Design review of a minibinder against the copper chaperone PCu(A)C

The target was the copper chaperone PCu(A)C from Conchiformibius steedae, possibly a single domain of it.

Target sequence: MFKPVLCALLLCAAPAYAVSPAKANTQDVRVSDAYARPTVAGQSQGGAFLRLHNPGTRVQTLLSAETPIAARTELHTHIHENGVMKMRQIKGIRIPAKGTVVLEPGGLHLMFFDLKHTLEVGKSFPVKLKFDTGRSQTVTVTVRPLEKTKTQGHHHHH

Starting 88-residue minibinder: MSLRREQERLLRRIAERALRRIERAVEDAEDRRLFEVWKRSFQAALDRFRRESRRLSRREIRKLFQKIREDFELLWEQAREFFGIEPQ

Co-folded model of the target and the binder:
């Protein structure tokens, strides 16, 4: 007679009370609304956006990001020079104590280089964010449809 | 001129016009580095049309043309935002 599945159930019963999901550090930056723009076949660059809320009492800085779907990820911002908006790589994104910073089209964002896959609407991928605290978080980024761009300040709608 | 070659020429013109507008926004080496990345993406989409259209029916070629044109619109919208190019 072959071994029944009951052996697996005995292993589950003993440790259930000893292990809980690790608690999030209450000071850790909270990441939400993480999404990427879709790419076309053969496109090697992409962009992602997200919301960073610092519930802590000291400034925290996002230093870097990495993802298995790209060879390199850079932090970028727009600056205004001579009446023109320009994209620039930056070394970090400061999130004030108790503050929120939004990465959005036309502003701060993640830039991916040498994508390994086309970014298709509805698909998701992980991005690991590293902060100046020495802590990292991995978030799920979902590809969303491209929204039509409107010129109302530096915000984009729907 | 065949449908395939006619539509390839139209796509090439669209890509070249977009790239000239982007290149006018290039001011320094960082802009140039990023421009070359965008240029490669436009070229890759055009090369896809050239490669895939060879064995397609006329109806299938029209569908591929529309798809690549939509891809160019996506690339252009991203590049316009990326390089700070205002709509015309």
């Amino acid at each position: 007679m072959f071994k029944p599945v009951l052996c697996a159930l005995l292993l589950c019963a003993a440790p259930a009370y000893a292990v809980s999901p690790a608690k999030a550090n209450t000071q850790d930056v909270r990441v939400s609304d993480a999404y990427a723009r879709p790419t076309v076949a053969g496109q090697s660059q992409g962009g992602a956006f997200l919301r960073l809320h610092n519930p802590g009492t000291r400034v925290q800085t996002l230093l870097s990001a990495e993802t298995p779907i790209a060879a390199r990820t850079e932090l970028h911002t727009h600056i205004h020079e001579n009446g023109v908006m320009k994209m620039r790589q930056i070394k970090g994104i400061r999130i004030p104590a108790k503050g929120t910073v939004v990465l959005e089209p036309g502003g701060l964002h993640l830039m991916f280089f040498d994508l390994k896959h086309t970014l298709e609407v509805g698909k998701s991928f992980p991005v690991k964010l590293k902060f100046d605290t020495g802590r990292s978080q991995t978030v799920t980024v979902t590809v969303r449809p491209l929204e039509k761009t409107k010129t109302q300040g530096h915000h984009h709608h729907h | 001129m065949s449908l395939r070659r006619e539509q390839e020429r139209l796509l090439r013109r669209i890509a070249e016009r977009a790239l000239r507008r982007i290149e006018r926004a290039v001011e320094d080496a960082e802009d140039r580095r990023l421009f070359e990345v965008w240029k490669r993406s436009f070229q890759a989409a055009l090369d896809r049309f050239r490669r895939e259209s060879r064995r397609l029916s006329r109806r299938e070629i029209r569908k591929l043309f529309q798809k690549i044109r939509e891809d160019f619109e996506l690339l252009w919208e991203q590049a316009r935002e990326f390089f700070g190019i205002e709509p015309q």

All structures and binding effects described here were computed, and none was measured.

The first mutant combined E30R and W38Y in the binder's second helix, and its predicted affinity was lower than the starting design's. R30 replaced a like-charge clash with target E74 by a hydrogen bond to target H76, while Y38 lay against target Q45 as the tryptophan had. The cost may have arisen elsewhere, since binder L34 lost its packing with target H76 and F113, and binder E77 lost contact with target L146. The starting design remained the running best.

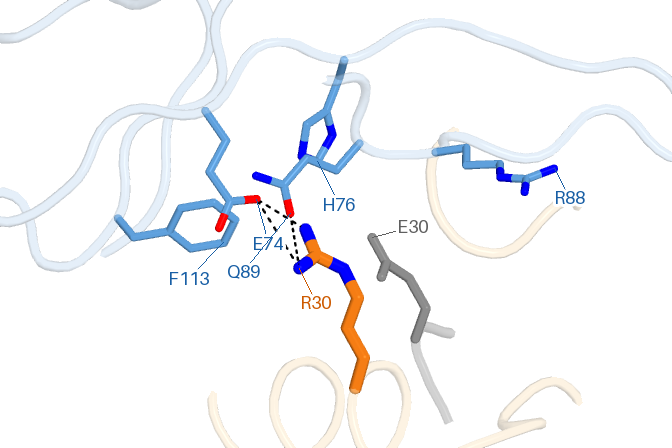
E30R is shown with the old side chain in gray, the new one in orange, and target residues including E74, H76 and F113 in blue. Only one of the repeated predictions is pictured each time, with dashes for its possible hydrogen bonds; only those that persist from model to model count as bonds in the text.

Pairing D28E with E81D was predicted to be neutral. Binder loop residue 28 traded a salt bridge with target R88 for packing against target V84, and binder E27 and D31 also lost salt bridges. In the third helix, D81 kept the bridge to target R37 and exchanged a backbone hydrogen bond to target H78 for one with target G106. Relief of the repulsion at binder E30 may have offset the losses. Neither mutation was kept.

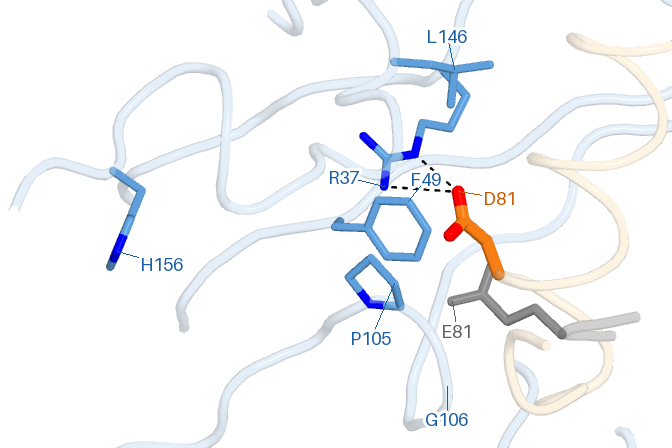
E81D is shown with target R37, P105 and G106.

With V37L and L74Y, predicted affinity increased, and this mutant became the running best. L37 covered target Q45 and F113 as valine had. Y74 retained contact with target V40 and L146, added packing against target P38, and hydrogen-bonded to that proline's backbone in place of binder Q78. Tyrosine plausibly suited this site by offering both a broad ring and a hydroxyl. Binder R40 also gained a salt bridge to target D114, and binder S41 a bond to the backbone of target S44. Neither mutation was tested alone.

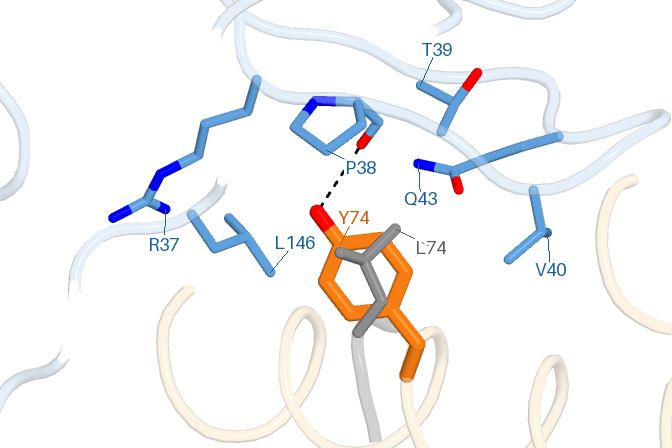
L74Y is shown with target P38, V40 and L146.

R40T together with D71V was expected to reduce affinity sharply, and both were dropped. T40 made no lasting contact with the target, whereas V71 rested on target V40 just as aspartate had. Losing the bridge to target D114 and the bond from binder S41 to target S44 may have outweighed modest new packing elsewhere.

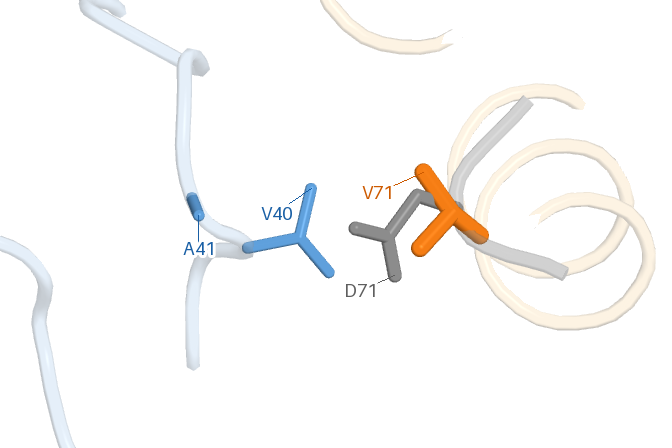
D71V is shown with target V40 and A41.

The combination of R33H, L37F, R40M and L75R was predicted to be strongly deleterious and was discarded. It could not be placed reliably on the target, so only the old contacts offered clues. The two original arginines had paired with target E74 and D114, L37 had lain against target Q45 and F113, and L75 against target V40 and Q43. Removing salt bridges while putting bulk and charge into packed sites could explain the result.

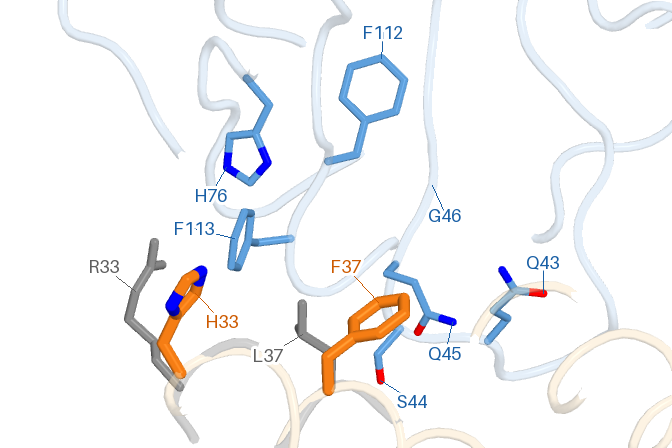
R33H and L37F are laid onto the earlier design's pose beside target Q45, H76 and F113.

For D28E, E30D, D71A and L75G, predicted affinity was far lower, leaving the running best unchanged. No dependable binding mode emerged. D28 had paired with target R88, and aspartate at position 30 preserved the charge that had clashed with target E74. D71 and L75 had both contacted target V40, so trimming them probably removed packing, and glycine may also have weakened the third helix.

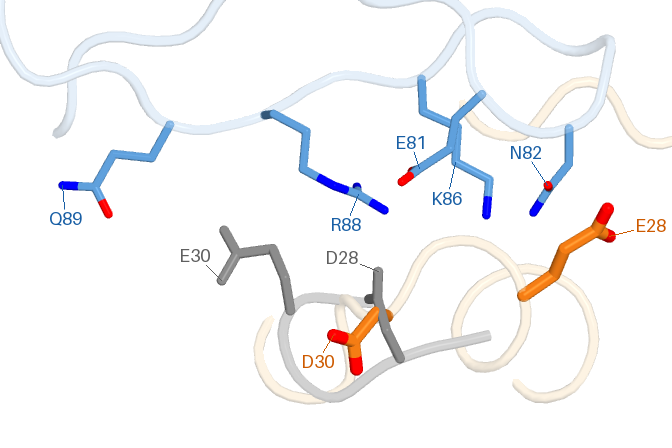
E30D and D28E are laid onto the earlier design's pose beside target K86, R88 and Q89.

The mutant carrying R40L and Y74H was expected to hurt binding substantially and was set aside. Leucine could not replace the salt bridge to target D114. H74 still touched target V40 and L146 but lost both the packing and the hydrogen bond at target P38, perhaps because histidine has a shorter reach. The binder also shifted on the target.

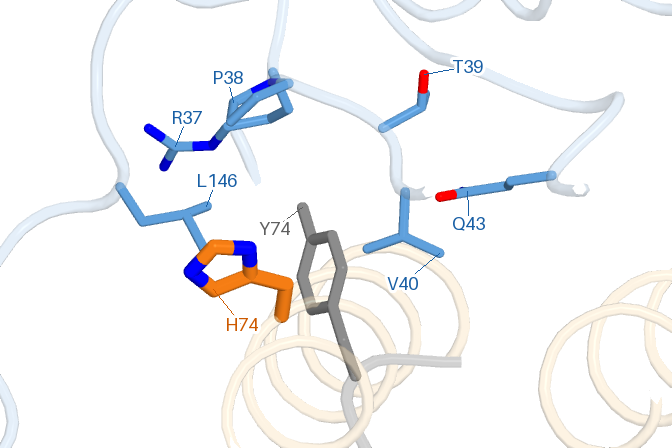
Y74H is shown with target P38, V40 and L146.

Introducing L34Y, R40S, L75F and E81R decreased predicted affinity steeply, and none was retained. The binding geometry was uncertain. Larger rings may have crowded the sites where L34 had met target F113 and L75 had met target V40 and Q43. R40S removed the partner of target D114, and E81R put a positive charge where glutamate had paired with target R37.

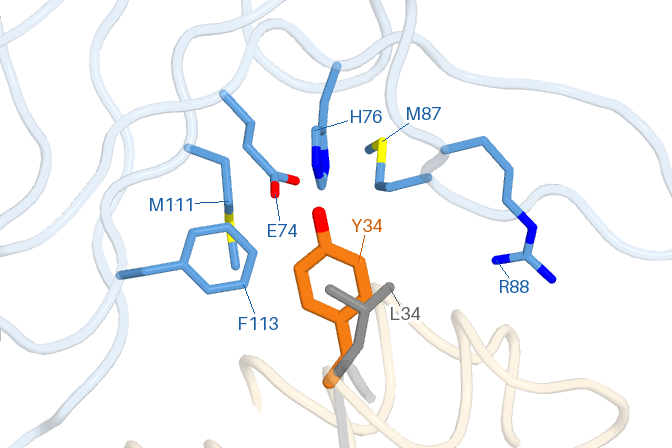
L34Y is laid onto the earlier design's pose beside target H76, M87 and F113.

S41N with Y74E gave a much lower predicted affinity, so the running best stood. N41 reproduced serine's contacts with target Q43, S44 and Q45. The glutamate at binder position 74, however, touched only target V40, giving up target P38 and L146. A charge on this largely nonpolar patch seemed the likelier cause, although the bridge from binder R40 to target D114 also disappeared.

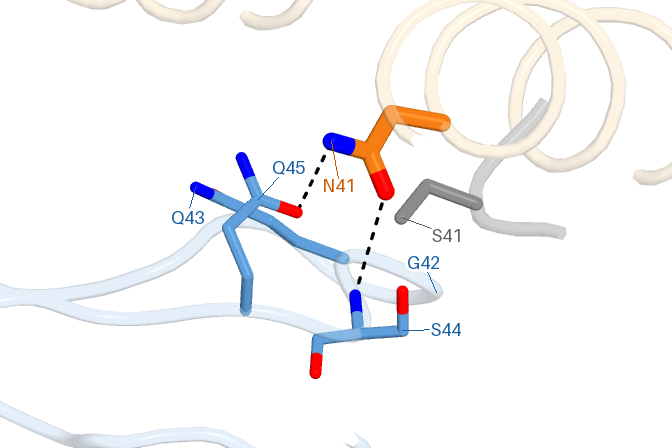
S41N is shown with target G42, Q43, S44 and Q45.

Q78I and E81M, both in the third helix, were predicted to be deleterious as a pair and were not adopted. I78 only grazed target Q43, to which glutamine had hydrogen-bonded. M81 made a backbone hydrogen bond to target H78 but forfeited the salt bridge to target R37. That bond and a new one between the backbones of binder G84 and target M85 apparently did not make up for the two polar side chains.

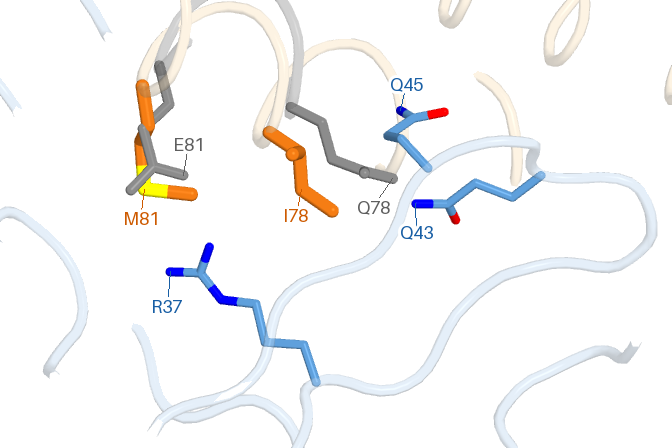
E81M and Q78I are shown with target R37, Q43 and Q45.

The set R13E, A29E, W38F and R54A was expected to reduce affinity greatly and went no further. Its placement on the target was unresolved. Of the original residues, only W38 had made a steady contact, with target Q45, so the contacts explained little. The smaller ring or the more negative overall charge might have contributed.

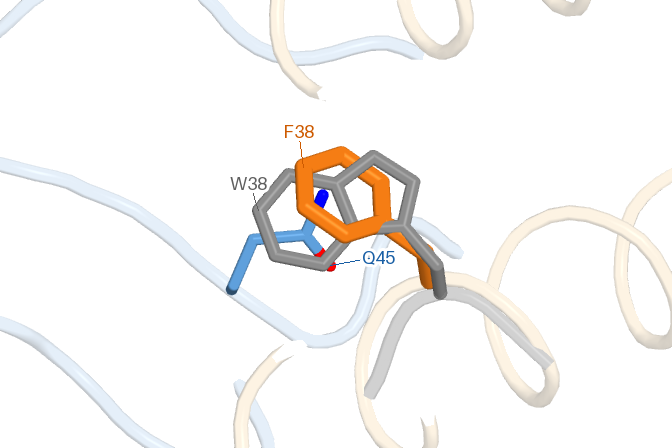
W38F is laid onto the earlier design's pose beside target Q45.

After D28R, E30F, D31S and Y74A, predicted affinity decreased, and the running best was retained. The mutations at 28 and 31 removed salt bridges to target K86 and R88, while A74 lost target P38 and scarcely reached target V40 and L146. The binder moved, bringing R28 against target V84 and F30 against target K86. This new packing seemed insufficient to replace the acidic side chains and the tyrosine.

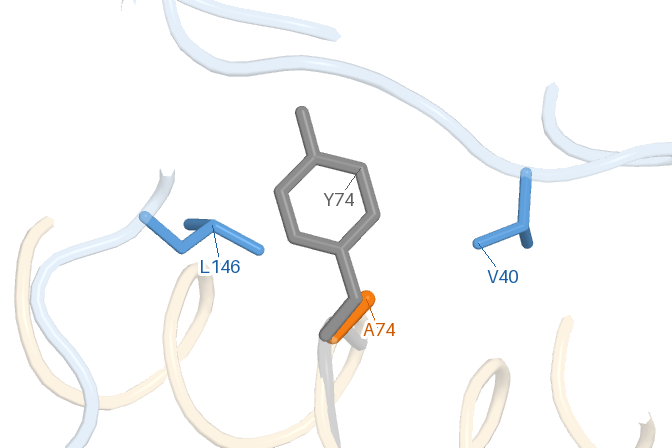
Y74A is shown with target V40 and L146, with the old binder laid onto the new pose.

Together, E30F, W38Y, F82Y and F83L were expected to enhance affinity, and all four entered the running best. F30 removed the repulsion with target E74 and spread across target H76, M87, R88 and Q89. Y82 kept its packing with target M87 and M111, adding a hydrogen bond to target R37 and a backbone pairing with target M87. Y38 stayed against target Q45, and position 83 remained peripheral. The contacts pointed to F30 and Y82, though neither was isolated, and E30F had also appeared in a losing mutant. The gain came despite the loss of binder R40's salt bridge and binder S41's bond to target S44, suggesting that neither was indispensable.

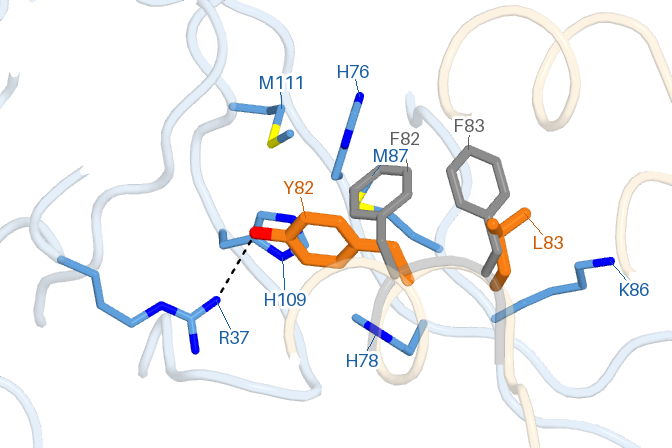
F82Y and F83L are shown with target R37, K86, M87 and M111.

A25G plus G84V was expected to hurt binding, and neither was carried forward. Position 25, in the first helix, only brushed target K86 before and after, while the new loop valine packed against target V84 and M85. However, binder E27 lost its contacts with target N82, and binder Y82 its hydrogen bond to target R37. Altered backbone flexibility may have displaced these nearby residues.

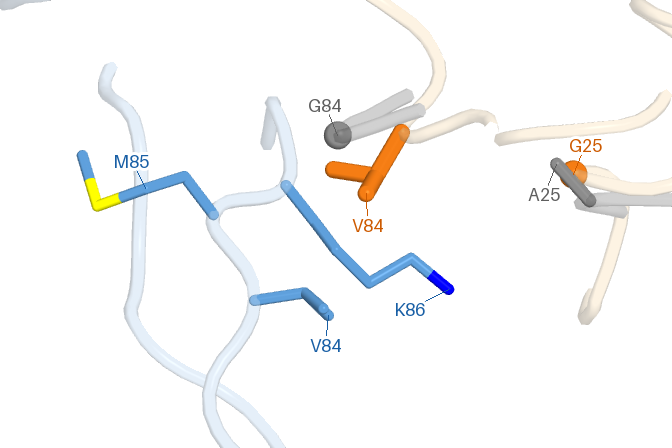
G84V and A25G are shown with target V84, M85 and K86.

With F30S, R33N, Y38M and A44V, predicted affinity was far lower, and the mutant was rejected. No trustworthy complex was obtained. Serine presumably could not reproduce the broad packing of F30, nor asparagine the salt bridge from R33 to target E74. Y38M removed the ring against target Q45, and valine may have been too bulky where A44 had met target G42.

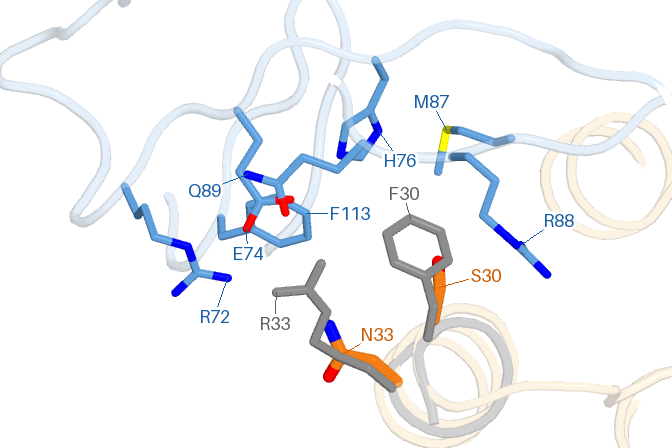
F30S and R33N are laid onto the earlier design's pose beside target E74, H76, M87 and R88.

The overall best design carried E30F, V37L, W38Y, L74Y, F82Y and F83L. Its predicted affinity was much higher than the starting design's, and its interface was modelled with confidence.

Final sequence: MSLRREQERLLRRIAERALRRIERAVEDAFDRRLFELYKRSFQAALDRFRRESRRLSRREIRKLFQKIREDFEYLWEQAREYLGIEPQ

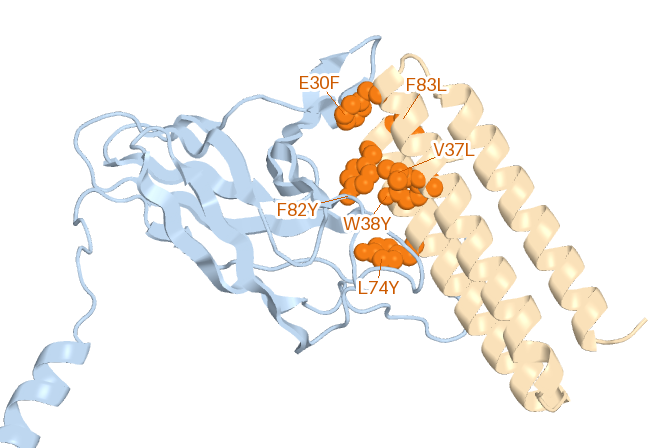
The whole final complex is shown with the target in pale blue, the binder in pale orange, and side chains that differ from the start as orange spheres.

The predictions favored a binder whose second and third helices combined aromatic packing with polar anchors. Tyrosine at 74 reached the backbone of target P38, tyrosine at 82 linked target R37 to target M87 and M111, and phenylalanine at 30 covered the surface around target H76 and M87. Binder leucines at 34, 37 and 75, an aromatic residue at 38 and a small one at 44 completed the packing. The preferred design also kept acids at 27, 28 and 31 facing target K86 and R88, arginine at 33 facing target E74, an acid at 81 facing target R37, and hydrogen-bonding residues at 41 and 78 for target Q45 and Q43.

The predictions disfavored mutants that shortened or charged binder position 74, replaced L75, or made 78 and 81 nonpolar. Every mutant replacing binder R40 also fared poorly, although its salt bridge was absent from the final complex. Because mutations always came in groups, each preference at a single position remained an inference.